# A nanobody against a Dietzia helix-turn-helix regulator

The target, a helix-turn-helix transcriptional regulator from Dietzia or possibly one domain of it: MPISDHKFSPMELREREVVRRAIGTVVARLRKAAALSQVEVAEQANMSERELRRIEKGVGGTPLDRLWPLARAINSTPEEIVLEAQKLISADPELG

The starting nanobody: EVQLVESGGGLVQAGGSLRLSCVASGIDIGGRRLAWYRQPPGNERDWVATIIGDLTNYADSVKGRFTVSRDNAKNTLYLQMNSLEPEDTATYYCWDLLYDIWGQGTLVTVSS

Modelled complex:
């Protein structure tokens, strides 16, 4: 995929970063609220611990079809995660 | 400052009922996602119930026995607990995801 040949505007790059961090923040908070380790959640969601860590830090995106098992593992639903992430995205001073 | 304060815990006989309150200050709870968690003595914290607007969700272990609700005028979240069992003994906490803020907790002891 030749992403390096396509230039994103500064705002497009910022939006991608904000979205990833918002989803990661919601996931991490729900996991910690239930006193679950990243290992436990990753195993239940059928992903590696490294992949979950990257999602929570906002470094890696969350493929949409992985959101269902991930949400289930942290006592949540896909719609809850998206709704709460959107609230964080909307509060970003550069995007909102 | 955003604050959540739980109350209403106490000692109750198995089969009894109890209503917990979580009073919020510094935020308006209308429409917000709020949740109840509990920590049994010597064990990890468990999710109990979530409310987002009118949408509610419950852990399997409490479905049909517990009801979460809110009173926007009093800025208060409630947990109505019916048909209590000794396994419901725990410190109960309310939690706001967006601020990542917990209350101090209220202890519920269910005796047989």

The site spans two helical stretches of the target, V26 to A34 and E80 to L88, and adjoining loops. The nanobody meets it with CDR1, CDR2, CDR3 and several framework residues. Numbering is sequential along each chain, with no antibody scheme applied. All structures and binding effects here are computed estimates that no experiment has tested. Each mutant is built on the baseline, the best design so far, which begins as the starting nanobody.

1. Would G30S/I52K make the nanobody worse or better at binding? Much worse, by prediction. Binder G30 in CDR1 has no steady contact, while I52 in CDR2 rests against target E80. Lysine might seem a natural partner for glutamate, yet the mutant yields no reliable complex. Losing nonpolar packing or glycine's flexibility could be responsible.

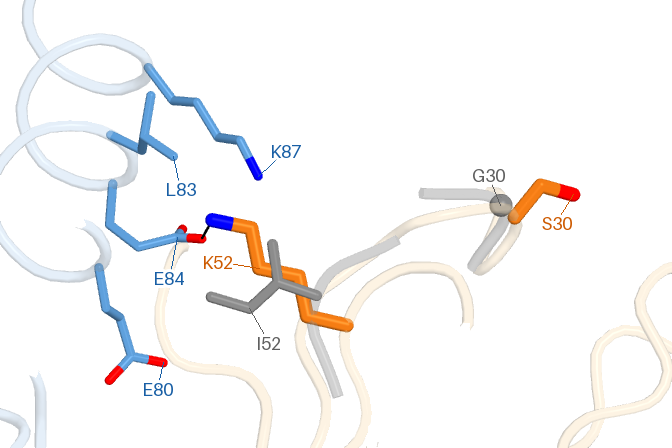
I52K and G30S near target E80, L83, E84 and K87, with old side chains gray, new ones orange and target residues blue. The close-ups each come from a single predicted structure, whose polar contacts are dashed; the text counts only contacts that most of the models share.

2. If we swap in G31L/R33M, does the binder hold on any differently? Yes, its predicted hold is far weaker. In CDR1, G31 only grazes target K87, but R33 forms a salt bridge with target E80 and lies against E84. Methionine cannot keep that bridge, and leucine may crowd the loop. The mutant's placement is too uncertain to say which matters.

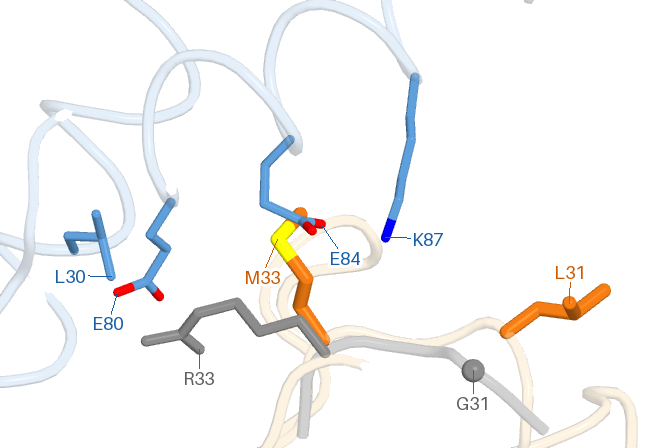
R33M and G31L laid onto the baseline pose, near target L30, E80, E84 and K87.

3. Does I52F/L55E leave the target bound more firmly than the baseline does? Yes, more firmly in the model. In CDR2, I52 touched only target E80, whereas F52 spreads across E79, E80 and L83. Position 55 has no steady contact before or after, and binder L97 loses its contact with target E84. The ring's wider coverage plausibly helps, though neither mutation is tested alone. Both enter the baseline.

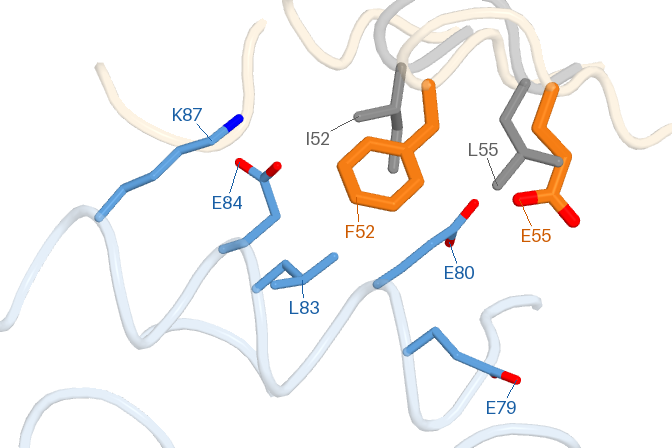
I52F and L55E with target E79, E80, L83, E84 and K87.

4. True or false: W95L/L97V would boost affinity? False; predicted affinity falls sharply. In CDR3, W95 covers target R29, L30 and A33, while L97 nestles against V26 and L30 and hydrogen-bonds to R29 through its backbone. Both replacements are smaller and probably underfill this largely nonpolar patch. No dependable binding arrangement emerges.

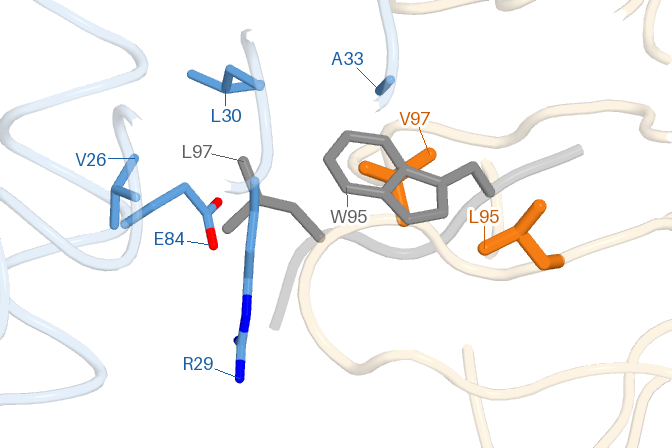
L97V and W95L with target V26, R29, L30, A33 and E84.

5. Is T50I/L97F a help, a hindrance or neither? A major hindrance to predicted binding. Binder T50 in CDR2 just brushes target E80, and L97 sits against V26 and L30. A rigid ring may not fit the leucine's space, and isoleucine removes a hydroxyl near an acid. With no convincing complex, both ideas remain guesses.

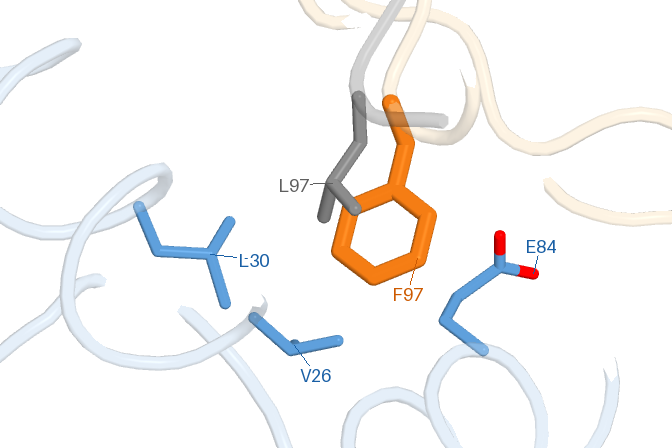
L97F laid onto the baseline pose, near target V26, L30 and E84.

6. Hypothetically, would R33Y/F52L worsen or improve binding? It improves predicted binding. Binder Y33 gives up arginine's salt bridge but lies against target L30, E80 and E84, while L52 keeps only E80 from the phenylalanine's contacts. Elsewhere, binder G31 gains a backbone hydrogen bond to target K87, N57 gains a hydrogen bond to E80, and L97 regains E84, although binder E44 leaves target A35. Tyrosine may suit a spot where nonpolar and acidic side chains meet, but the credit belongs to the pair, and both are carried forward.

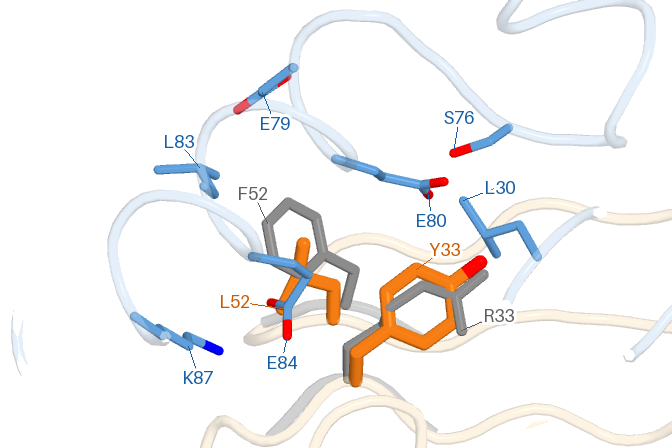
R33Y and F52L with target L30, E79, E80, L83 and E84.

7. With L97W/D100E swapped in, does the binder's grip change? Yes, the modeled grip is much poorer. Binder L97 now touches target V26, L30 and E84, and D100 in CDR3 forms a salt bridge with target R29. Tryptophan may be too bulky, and glutamate keeps the charge but moves it outward. The model cannot place this mutant with confidence.

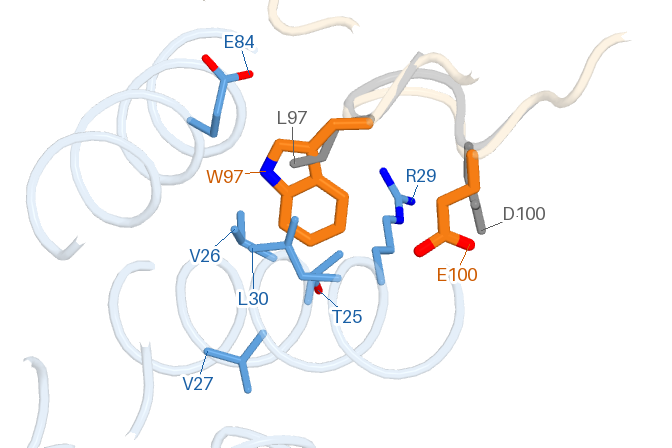
L97W and D100E laid onto the baseline pose, near target V26, R29, L30 and E84.

8. Is the target bound more firmly with Y33K/W95D? No, far less firmly by prediction. Binder Y33 and W95 both lean on target L30, and the mutant trades both rings for charges without finding a credible fit. Burying charge beside a leucine is likely costly, even with acids near position 33.

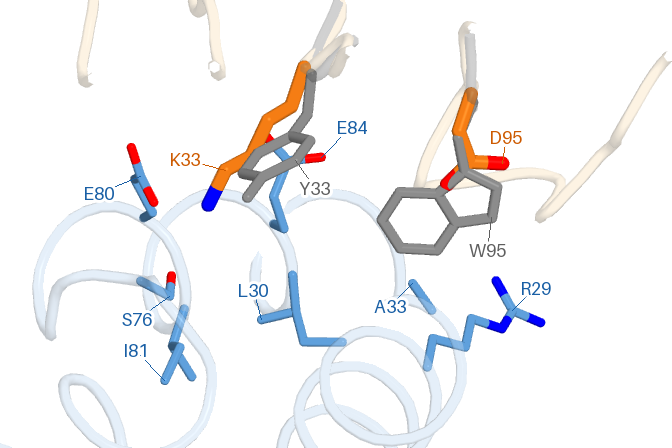
Y33K and W95D laid onto the baseline pose, near target R29, L30, A33, E80 and E84.

9. True or false: L97I would raise affinity? False; computed affinity drops steeply. Isoleucine matches leucine in size and is similarly hydrophobic, but branches closer to the backbone. That alone leaves no trustworthy complex, suggesting that the fit of binder L97 against target V26, L30 and E84, or its backbone bond to R29, depends on precise shape.

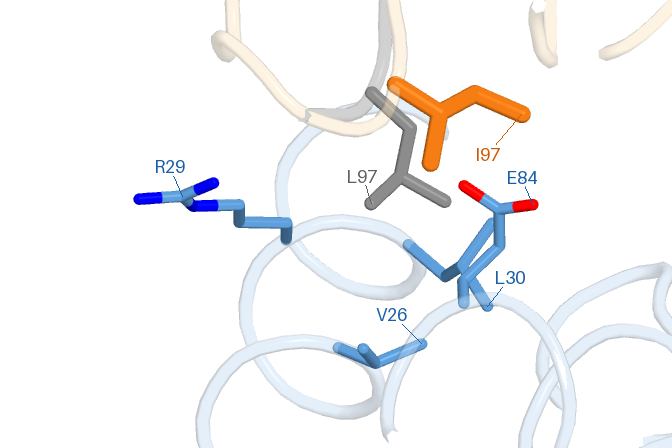
L97I laid onto the baseline pose, near target V26, R29, L30 and E84.

10. What is the verdict on L52N: help, hindrance or neither? A large hindrance, as modeled. Binder L52 rested on target E80; N52 instead hydrogen-bonds to E84, and binder N57 loses its bond to E80. An exposed hydrogen bond competes with water and apparently cannot repay the lost packing and the neighbor's lost bond.

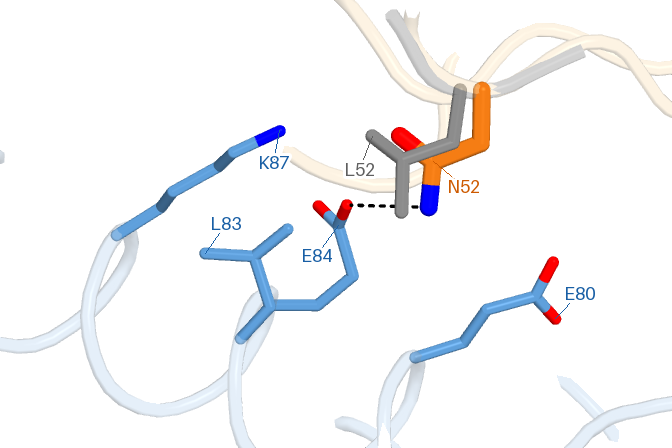
L52N with target E80, L83, E84 and K87.

11. Would L97M/D100P make binding worse or better? Far worse, the model predicts, with no well-defined complex. Methionine replaces the branched leucine against target V26, L30 and E84 with a flexible chain. Proline removes the charge paired with target R29 and constrains the CDR3 backbone. Either could be damaging.

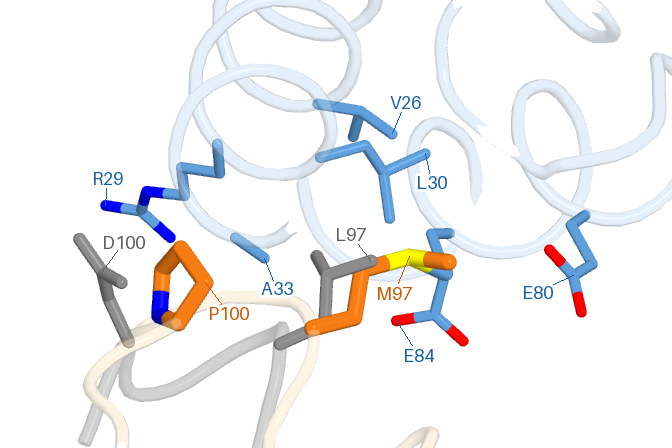
L97M and D100P with target V26, R29, L30, A33 and E84.

12. Does the binder hold on differently if we swap in W95L/L97M? Yes, it is expected to lose much of its hold. Both positions remain hydrophobic, yet the mutant has no reliable placement. Leucine offers less surface than tryptophan to target R29, L30 and A33, and methionine reshapes the contact with V26. Greasiness alone seems insufficient here.

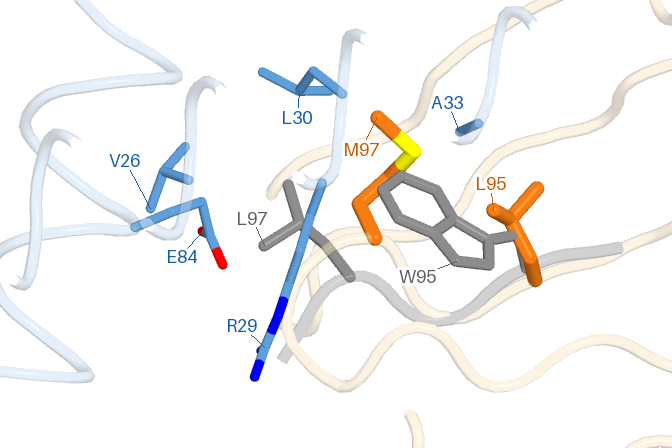
L97M and W95L laid onto the baseline pose, near target V26, R29, L30 and A33.

13. Does G30S/L52K bind the target more firmly than the baseline? No, much less firmly in the prediction. Binder G30 still has no steady contact, and L52 lies against target E80. As in the first mutant, serine and lysine together leave the complex unresolved. L52N suggests that losing the nonpolar side chain could suffice, though G30S may contribute.

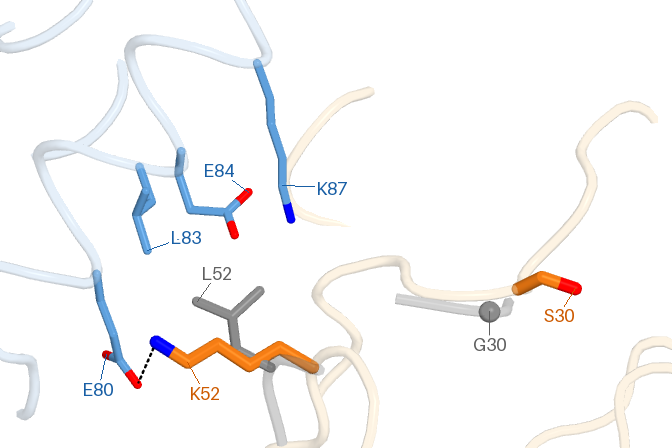
L52K and G30S with target E80, L83, E84 and K87.

14. True or false: L52F/D100Y would increase affinity? False; expected affinity goes far down, and no dependable fit is found. Binder L52 touches target E80, and Y100 cannot reproduce the aspartate's salt bridge to target R29. Phenylalanine served at 52 earlier, which casts suspicion on D100Y, but that was alongside binder R33 rather than Y33.

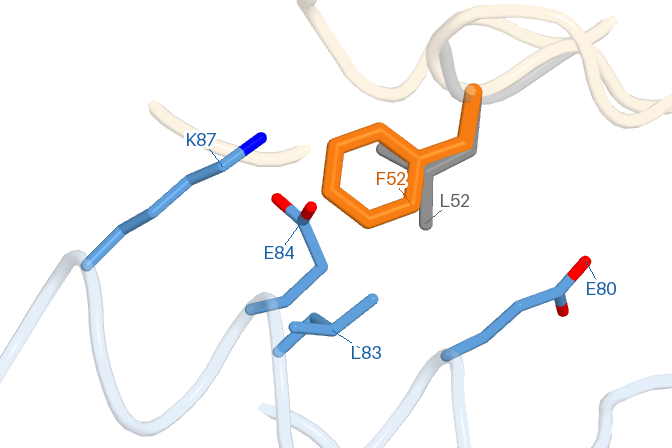
L52F laid onto the baseline pose, near target E80, L83, E84 and K87.

15. Does W95Q/L97M help, hinder or do neither? It greatly hinders predicted binding. Glutamine puts a polar amide where binder W95 covered target R29, L30 and A33, and methionine again replaces the leucine against V26 and L30. Poorer nonpolar packing is a likely cause, but the mutant's position is too doubtful to confirm it.

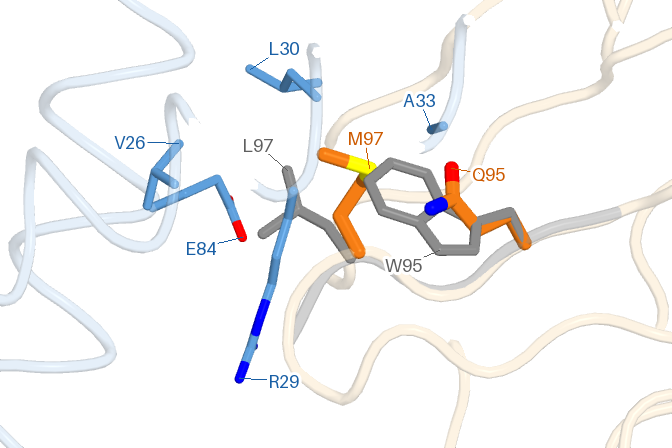
L97M and W95Q laid onto the baseline pose, near target V26, R29, L30 and A33.

16. Would binding be worse or better with L97I/L98I? Much worse, as computed, with no credible complex. Both CDR3 leucines hydrogen-bond to target R29 through their backbones, and L98 also reaches target K87 and L88. Branching near the backbone might disturb those bonds. Since L97I is already very harmful alone, little can be concluded about L98I.

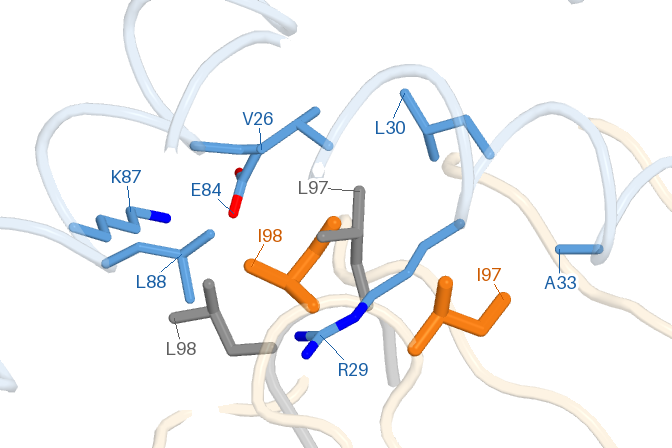
L98I and L97I with target V26, R29, L30, K87 and L88.

17. If L52F/D100N goes in, does the hold on the target change? Yes, it weakens greatly in the model, leaving the placement uncertain. Asparagine nearly matches binder D100 in shape but lacks the charge that pairs with target R29. That hints at a role for the salt bridge, although exchanging L52 for a ring beside target E80 again clouds the comparison.

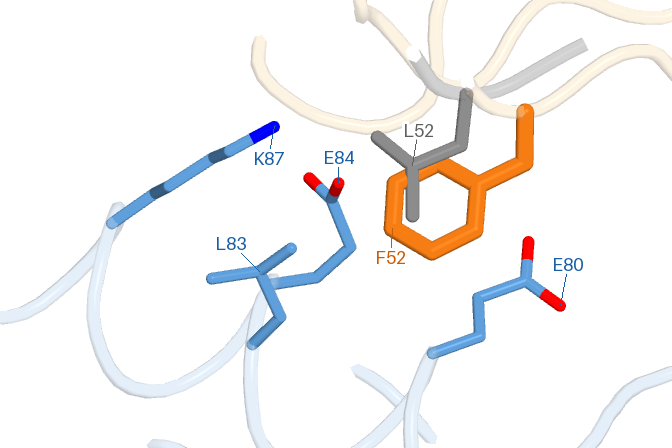
L52F with target E80, L83, E84 and K87.

18. Does N57R leave the target more firmly bound? Yes, more firmly by prediction. In CDR2, N57 hydrogen-bonded to target E80. R57 forms a salt bridge with it, hydrogen-bonds to the backbone of target N75, and lies along S76 and T77. Arginine's reach and charge appear to outweigh the loss of the bond between binder G31 and target K87. The mutation joins the baseline.

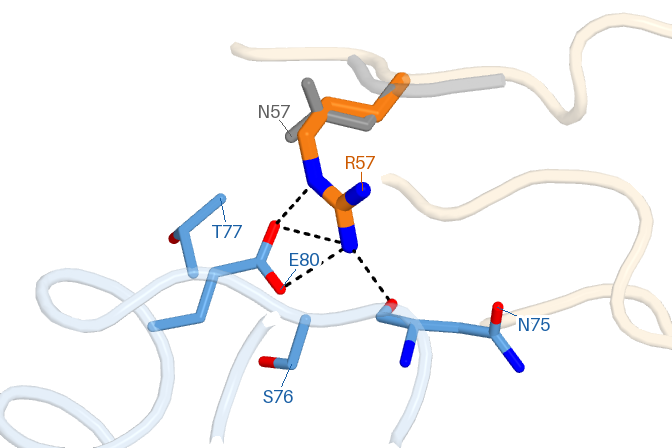
N57R with target N75, S76, T77 and E80.

19. True or false: Y33F/W95M would boost affinity? False; predicted affinity falls a long way. Phenylalanine drops the hydroxyl of binder Y33, which lies against target L30, E80 and E84, and methionine removes the broad ring over R29, L30 and A33. No reliable complex results, and the two effects cannot be separated.

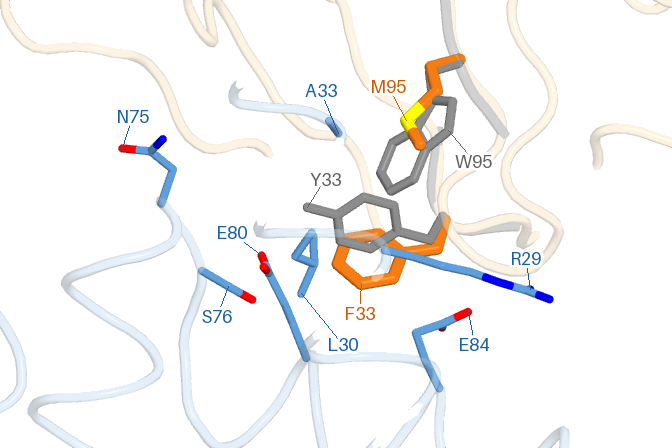
Y33F and W95M laid onto the baseline pose, near target R29, L30, A33, E80 and E84.

The best design overall is mutant 18, which differs from the start by R33Y/I52L/L55E/N57R. Its interface is modeled with confidence, and its predicted binding is far better than the starting nanobody's.

Its sequence: EVQLVESGGGLVQAGGSLRLSCVASGIDIGGRYLAWYRQPPGNERDWVATILGDETRYADSVKGRFTVSRDNAKNTLYLQMNSLEPEDTATYYCWDLLYDIWGQGTLVTVSS

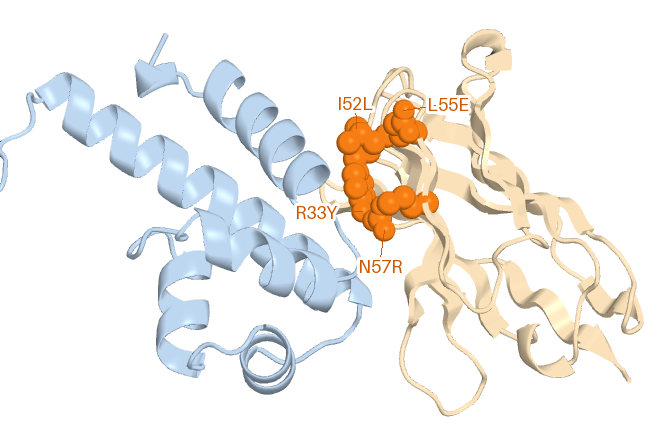
The whole final complex, with the target pale blue, the binder pale orange and side chains that differ from the start as orange spheres.

What does this target want from a binder? Around target V26, R29, L30 and A33, the predictions favor the original CDR3: a broad tryptophan at 95, leucines at 97 and 98 with their backbones bonded to R29, and aspartate at 100 for the salt bridge. The evidence is clearest for L97, since the others change only in pairs. Binder framework residues Y37, E44, R45, W47 and W102, never varied, supply contacts around target K32 to A35 and N75.

Around target E80 and E84, the predictions favor tyrosine at binder 33 together with leucine at 52, and a long, positive arginine at 57 that reaches both E80 and the neighboring loop. Binder E55 is carried along without a steady contact. The models argue against polar or charged residues at 52, smaller residues at 95, loss of the aspartate at 100, and even conservative changes to L97.